Side-chain changes in a minibinder against a Hymenobacteraceae thioesterase

The starting design is a 75-residue minibinder with no reliably modelled position on its target, a thioesterase from Hymenobacteraceae. All structures and shifts in binding described here are computed, not measured.

Target: MKHQTTSPRPSVLESQTRIRFDHCDPFGHLNNSAFLNYFQNEREDQVEAAYGMDIHAFFRKTGRAWVVGQNQIVYLSPATVRELVTIQTAIIQITDTSMLVEHVMLDEKKEKLKAVLWTKFVYIDVRKNERAQHEPELMELFNEVAVKEEVPTVFEDRVRQLREKMKAAQLKTK

Starting design: SGEAERRRARVLELLRERKPGFTIDAYLERDPAGGLYIVVEAESNDTGIQWYTDFLVDDHPDVNEIVNFVQEALF

Structure prediction before any mutation:
């Protein structure tokens, strides 16, 4: 059944979350290992809210899941205990069997870049333990919501681009 | 040691040779779902910027592809 909407669904999803005390080191900085969990949890909630897709219910119904094939992450500045952070996520590449999702952690006002994560997901038929092709309905959704502008294909080049965009935005602020 | 361990060791050896400006480690990690990963951690000696990359072993059989990918990601 098609999702009923009168406007295009957003490509870049956004939410805010508070950094919890028990995820931080003794200096009050978010542990490097905890960044992935914050990104993952926010992306799942964002996707359900914006696209109506509960991936856990989807797996129970179909036996199909997106499995992490690769993560790349850079830590640029600390997130601190009790800080409210902004997390943005988007599909930046898709194939018939995989997708690449960009996650960005910013401070509350979106003025400071804290971390960038790329996760490559592989679509798997879990019962058969083999790659699966995205169904036409999934490809229609992904093609609608994937980022349309050109994104560098090399992680470091993208991180550099994001840092440059942040600097440019600060110079234009009046 | 198994095939995954040989790949892990070779990946680490090549990355340390090619990227002397970084402090690099590589290790095997199994997630709760049973997936086996080669994990690569790196820190730039100049900037202290930290990098983490992992590869599901079953999805990445070629050591040279792993090394080339990480090398590009570290600049």
């Amino acid at each position: 059944m098609k999702h009923q909407t009168t406007s295009p669904r957003p490509s870049v999803l956004e939410s805010q979350t508070r950094i919890r005390f028990d995820h931080c080191d003794p200096f009050g900085h978010l542990n490097n290992s905890a960044f992935l969990n914050y990104f993952q949890n926010e992306r799942e909630d964002q996707v359900e809210a914006a696209y109506g897709m509960d991936i856990h219910a989807f797996f129970r119904k179909t036996g199909r899941a997106w499995v992490v094939g690769q993560n790349q992450i850079v830590y640029l500045s600390p997130a601190t205990v009790r800080e409210l952070v902004t997390i943005q996520t988007a599909i930046i590449q898709i194939t018939d069997t995989s997708m690449l999702v960009e996650h960005v952690m910013l401070d509350e006002k979106k003025e400071k870049l804290k971390a960038v994560l790329w996760t490559k997901f592989v679509y798997i038929d879990v019962r058969k333990n083999e790659r699966a092709q995205h169904e036409p309905e999934l490809m229609e959704l992904f093609n609608e919501v994937a980022v349309k502008e050109e994104v560098p294909t090399v992680f470091e080049d993208r991180v550099r681009q994001l840092r440059e965009k942040m600097k440019a935005a600060q110079l234009k602020t009046k | 040691s198994g095939e995954a361990e040989r790949r892990r060791a070779r990946v680490l050896e090549l990355l340390r040779e090619r990227k002397p400006g970084f402090t690099i480690d590589a290790y095997l990690e199994r997630d709760p779902a049973g997936g086996l990963y080669i994990v690569v951690e790196a820190e730039s000696n100049d900037t202290g910027i930290q990098w983490y990359t992992d590869f599901l072993v079953d999805d990445h059989p070629d050591v040279n592809e792993i090394v080339n990918f990480v090398q590009e990601a570290l600049f």

Each step changes the best design so far, the incumbent, and is compared with it.

1. Q: Is the target predicted to be bound less tightly after T53N? A: Yes, less tightly. Binder position 53 lies in the third strand. Neither threonine nor the more polar asparagine gives a dependable placement, so there are no contacts to explain the decline. The starting design remains the incumbent.

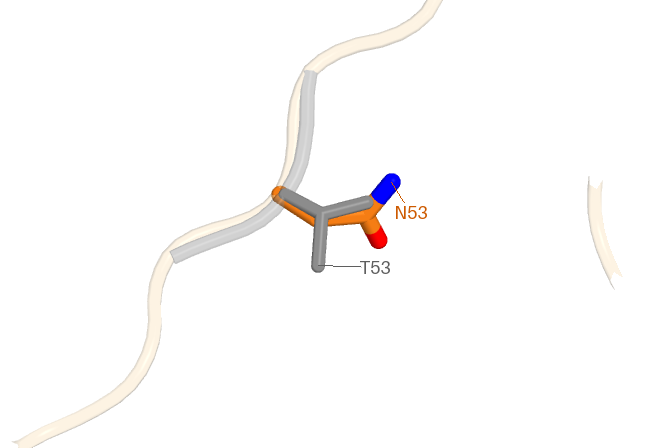
T53N is shown with the old binder laid onto the new pose, the old side chain gray and the new one orange; target residues, blue in close-ups, are too distant to appear here. Here and below, any dashes link polar atoms that lie close in one sampled model; the discussion ignores those that don't recur across predictions.

2. Q: Is the modelled interaction with the target likely to be reinforced by T53F? A: Yes, greatly reinforced. The binder now takes a defined position, with its Phe53 against target Gln72. The broad aromatic ring probably covers this part of the target's strand as the small, polar threonine and asparagine cannot. T53F is carried forward.

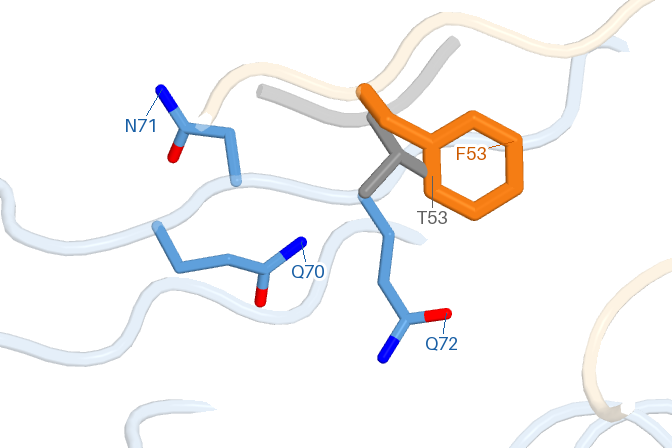
T53F is shown with target Gln70, Asn71 and Gln72.

3. Q: For the A73W variant, which way does predicted binding move, if at all? A: Sharply downward. Ala73, in the binder's second helix, rests against target Phe155, whereas the tryptophan variant has no reliable placement. A methyl group may fit where a double ring finds no room. Ala73 stays.

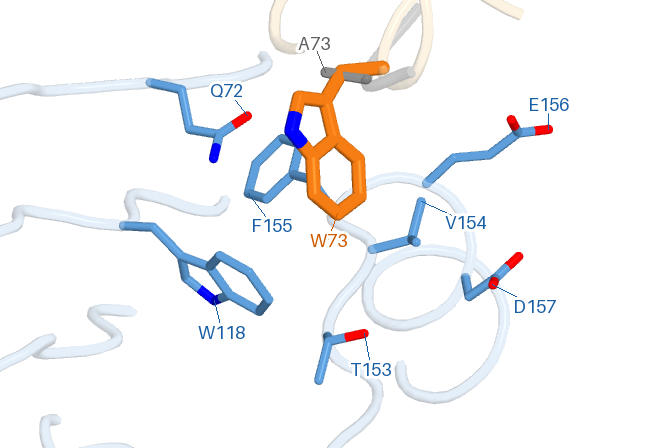
A73W is laid onto the earlier design's pose, near target residues including Gln72, Trp118 and Phe155.

4. Q: Is the target expected to be bound less tightly after L56V? A: Yes, far less tightly. Leu56, in the binder's third strand, lies against target Gly69, and their backbones share a hydrogen bond. With valine, the binder's position becomes uncertain. Leucine's longer reach may be needed to fill the space beside a glycine. Leu56 stays.

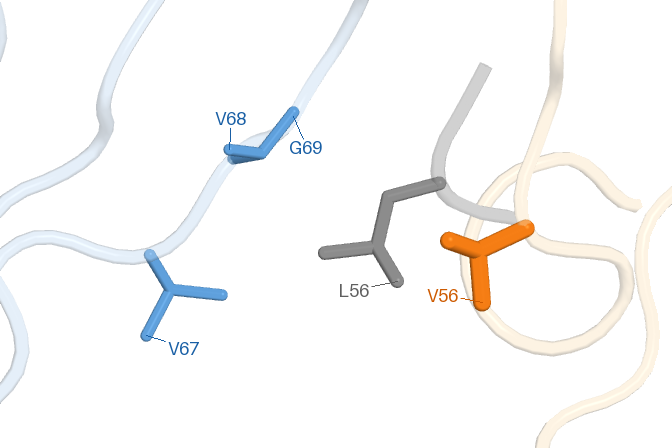
L56V is shown with target Val67, Val68 and Gly69.

5. Q: Is A73L likely to reinforce the computed interaction? A: No, it is likely to undermine it severely. Binder Leu73 still meets target Phe155, as alanine does, so the contact alone does not explain the loss. Together with the tryptophan result, it suggests that the helix needs a small residue here to sit close. The incumbent stands.

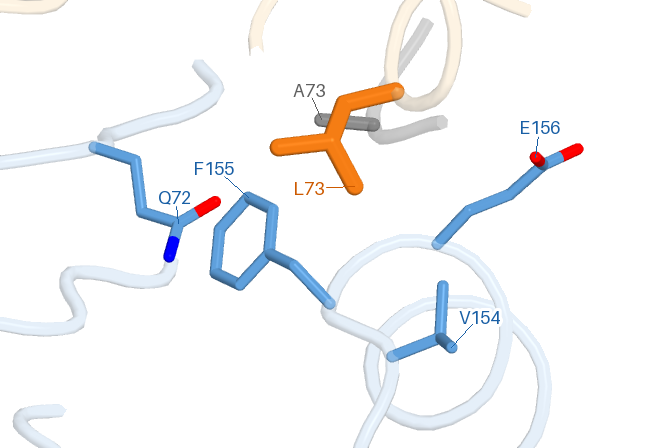
L73 from A73L is shown with target Gln72, Val154, Phe155 and Glu156.

6. Q: For F69V, what is the direction of any change in predicted binding? A: Upward: binding improves. Phe69, in the binder's second helix, presses against target Gln70 and Gln72, which valine only grazes. Meanwhile, binder Glu72 gains contact with target Val154 and a backbone hydrogen bond with target Glu156. Removing bulk may let the helix settle more comfortably. F69V is carried forward.

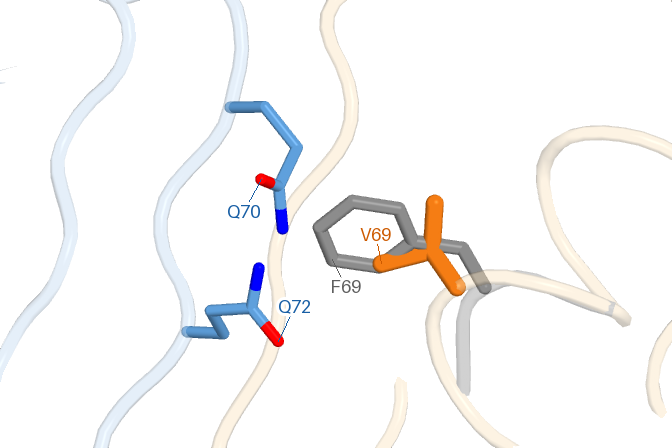
F69V is shown with target Gln70 and Gln72.

7. Q: Will the modelled hold on the target be looser after Q50I? A: Yes, much looser. Gln50, in the binder's third strand, hydrogen-bonds to target Asn32 and pairs its backbone with target Tyr75. Isoleucine makes neither bond and merely brushes target Ile73, Val74 and Tyr75. Binder Tyr52 also parts from target Leu36, and binder His60 from target Gly69 and Gln70. The glutamine amide plausibly anchors this end of the strand. Gln50 stays.

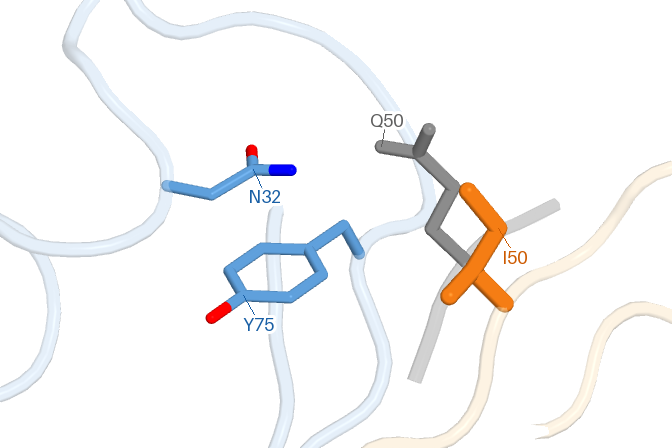
Q50I is shown with target Asn32 and Tyr75.

8. Q: Is the predicted interaction reinforced by Y52V+F53A? A: No, it is heavily undermined. Binder Tyr52 nestles against target Leu36, Ile73 and Tyr75, while valine keeps only the backbone bond to Ile73. Binder Ala53 still touches target Gln72. Binder Trp51 gains contact with target Gln72 and Phe155, but binder His60 leaves target Gln70, and binder Glu72 loses its bond to target Glu156. Lost aromatic surface is a likely cause, though neither change is isolated. Both are dropped.

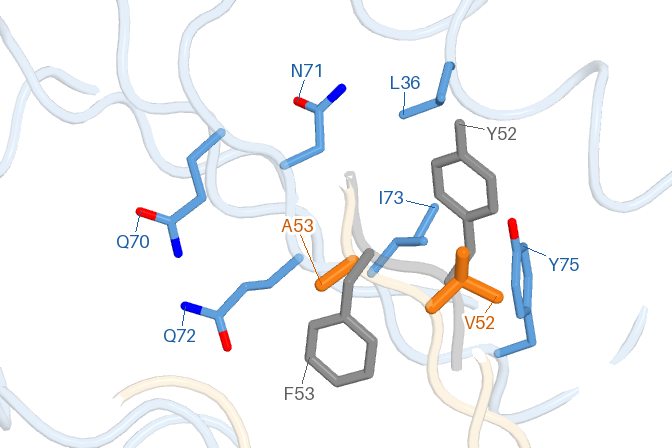
Y52V+F53A is shown with target residues including Leu36, Gln72, Ile73 and Tyr75.

9. Q: For L56S+E72G, which way does computed binding shift, if at all? A: Steeply downward. Beforehand, binder Leu56 meets target Gly69, and binder Glu72 meets target Val154 and Glu156. Afterward, the binder cannot be placed with confidence. Serine removes hydrophobic bulk at a position already sensitive to valine, and glycine can loosen a helix, so either may contribute. The incumbent stands.

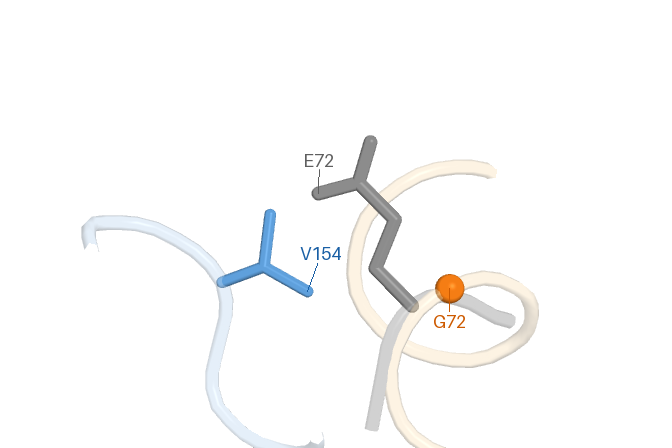
E72G is laid onto the earlier design's pose, beside target Val154.

10. Q: Is the target predicted to be bound less tightly after W51Q? A: No, about equally tightly. Glutamine lies against target Val74 just as tryptophan does, suggesting that this third-strand position does not need a large ring. Binder Glu72 loses its contacts with target Val154 and Glu156 at no evident cost. With no gain, the incumbent keeps Trp51.

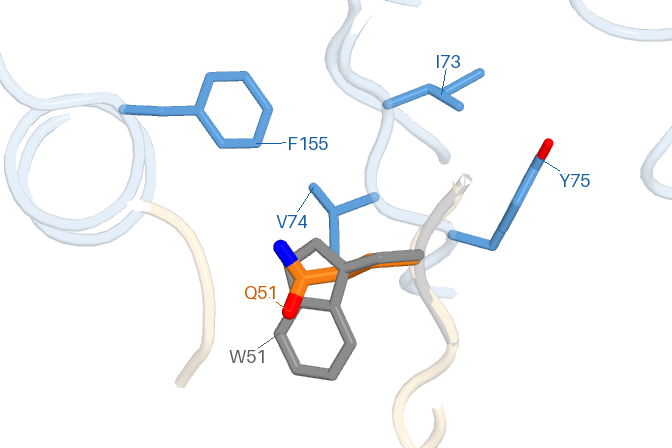
W51Q is shown with target Ile73, Val74, Tyr75 and Phe155.

11. Q: Is F55Y likely to reinforce the modelled interaction? A: No, it is likely to undermine it badly. In the binder's third strand, Tyr55 keeps phenylalanine's contact with target Gln70 and adds a hydrogen bond to it. However, binder Tyr52, His60 and Glu72 lose their packing against target Leu36, Gly69 and Val154, respectively. Accommodating the hydroxyl may shift the binder, costing more than the new bond returns. Phe55 stays.

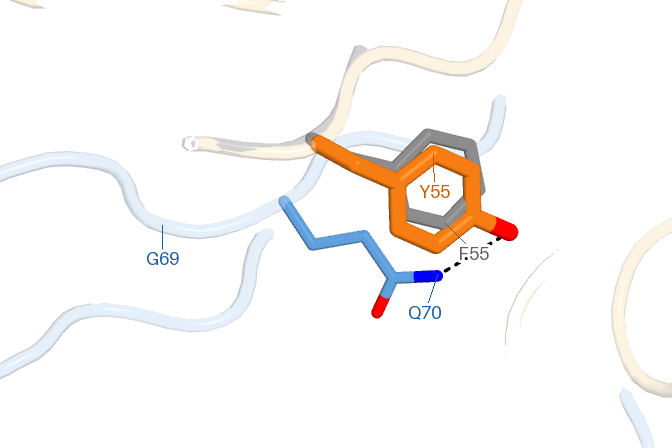
F55Y is shown with target Gly69 and Gln70.

12. Q: For D54E, what is the direction of any change in predicted binding? A: There is no clear change. In the binder's third strand, both acids touch target Asn71, pair with its backbone and hydrogen-bond to its side chain. The longer glutamate gives up aspartate's additional bond to that backbone. Binder Phe75 gains contact with target Leu76, while binder His60 leaves target Gln70. The preserved pairing probably matters most. Asp54 stays.

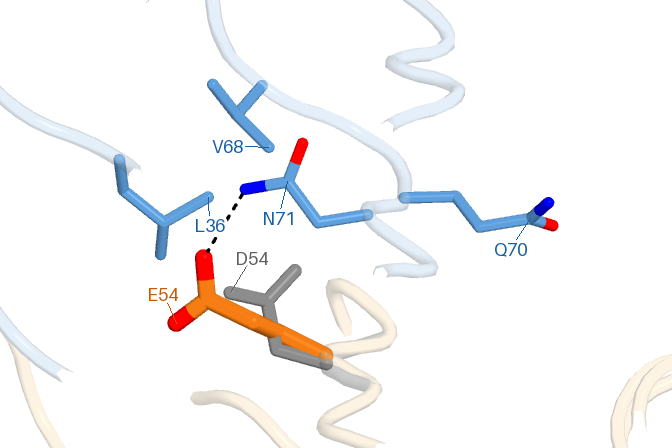
D54E is shown with target Leu36, Val68, Gln70 and Asn71.

13. Q: Is the target expected to be bound less tightly after G35Y+F75H? A: No, more tightly. In the binder's second strand, Gly35 has no lasting target contact, whereas tyrosine reaches target Val67. At the binder's tail, Phe75 touches target Val74, Glu156 and Val159, and histidine retains only Glu156. Binder Val69 closes onto target Gln72, while binder His60 leaves target Gln70 and binder Glu72 leaves target Val154 and Glu156. Covering a hydrophobic valine may help, as may a more polar tail, but their effects cannot be separated. Both changes are carried forward.

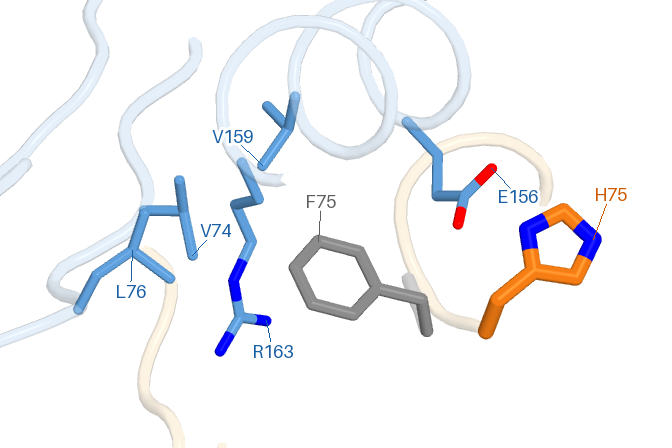
F75H is shown with target Val74, Leu76, Glu156, Val159 and Arg163.

14. Q: Is the computed interaction likely to be reinforced by D59N? A: No, it is likely left much as is. Asp59, in a binder loop, forms a salt bridge with target Arg131. Neutral asparagine only skims target Gly69, Val122 and Arg131. The bridge seems to add little, perhaps because water competes for both charges. Asp59 stays.

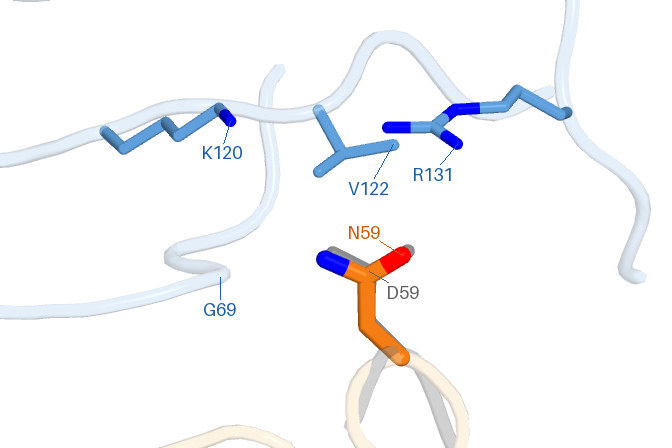
D59N is shown with target Gly69, Lys120, Val122 and Arg131.

15. Q: For D54E on the present incumbent, which way does predicted binding move, if at all? A: Neither way appreciably. Binder Glu54 again keeps the packing, backbone pairing and side-chain bond with target Asn71, while losing the extra bond to its backbone. Either acid appears to serve, and Asp54 stays.

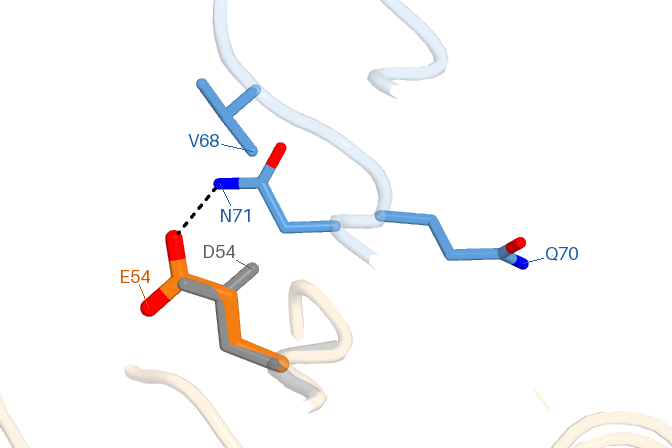
D54E is shown with target Val68, Gln70 and Asn71.

The best design overall carries G35Y+T53F+F69V+F75H. It has a confidently modelled interface and is predicted to bind far better than the start.

Final design: SGEAERRRARVLELLRERKPGFTIDAYLERDPAGYLYIVVEAESNDTGIQWYFDFLVDDHPDVNEIVNVVQEALH

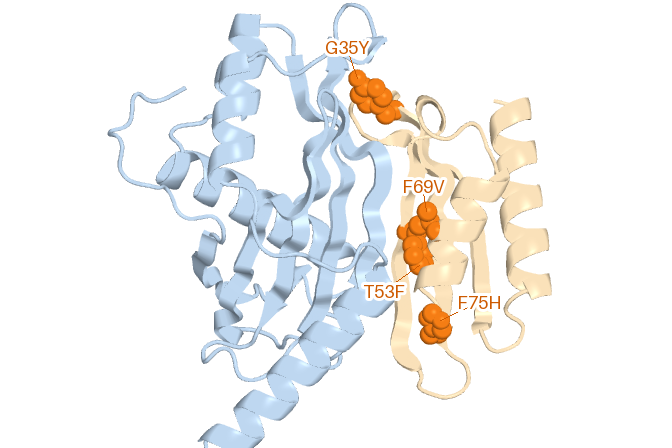
The whole final complex is shown with the target pale blue, the binder pale orange and side chains that differ from the start as orange spheres.

The predictions favor a binder strand, positions 50 to 56, that pairs its backbone with target Gly69, Asn71, Ile73 and Tyr75. Along it, they favor a hydrogen-bonding glutamine at 50, phenylalanine at 53 and 55, leucine at 56, and probably an aromatic ring at 52. Facing the target from the helix, they favor small side chains: valine at binder position 69 and alanine at 73. Binder Tyr35 and His75 are favored as a pair.

There is latitude for glutamine at binder position 51, glutamate at 54 and asparagine at 59. The predictions argue against bulk at 73, shorter side chains at 56, isoleucine at 50, small polar residues at 53, a hydroxyl on the ring at 55, and removing the rings at 52 and 53 together.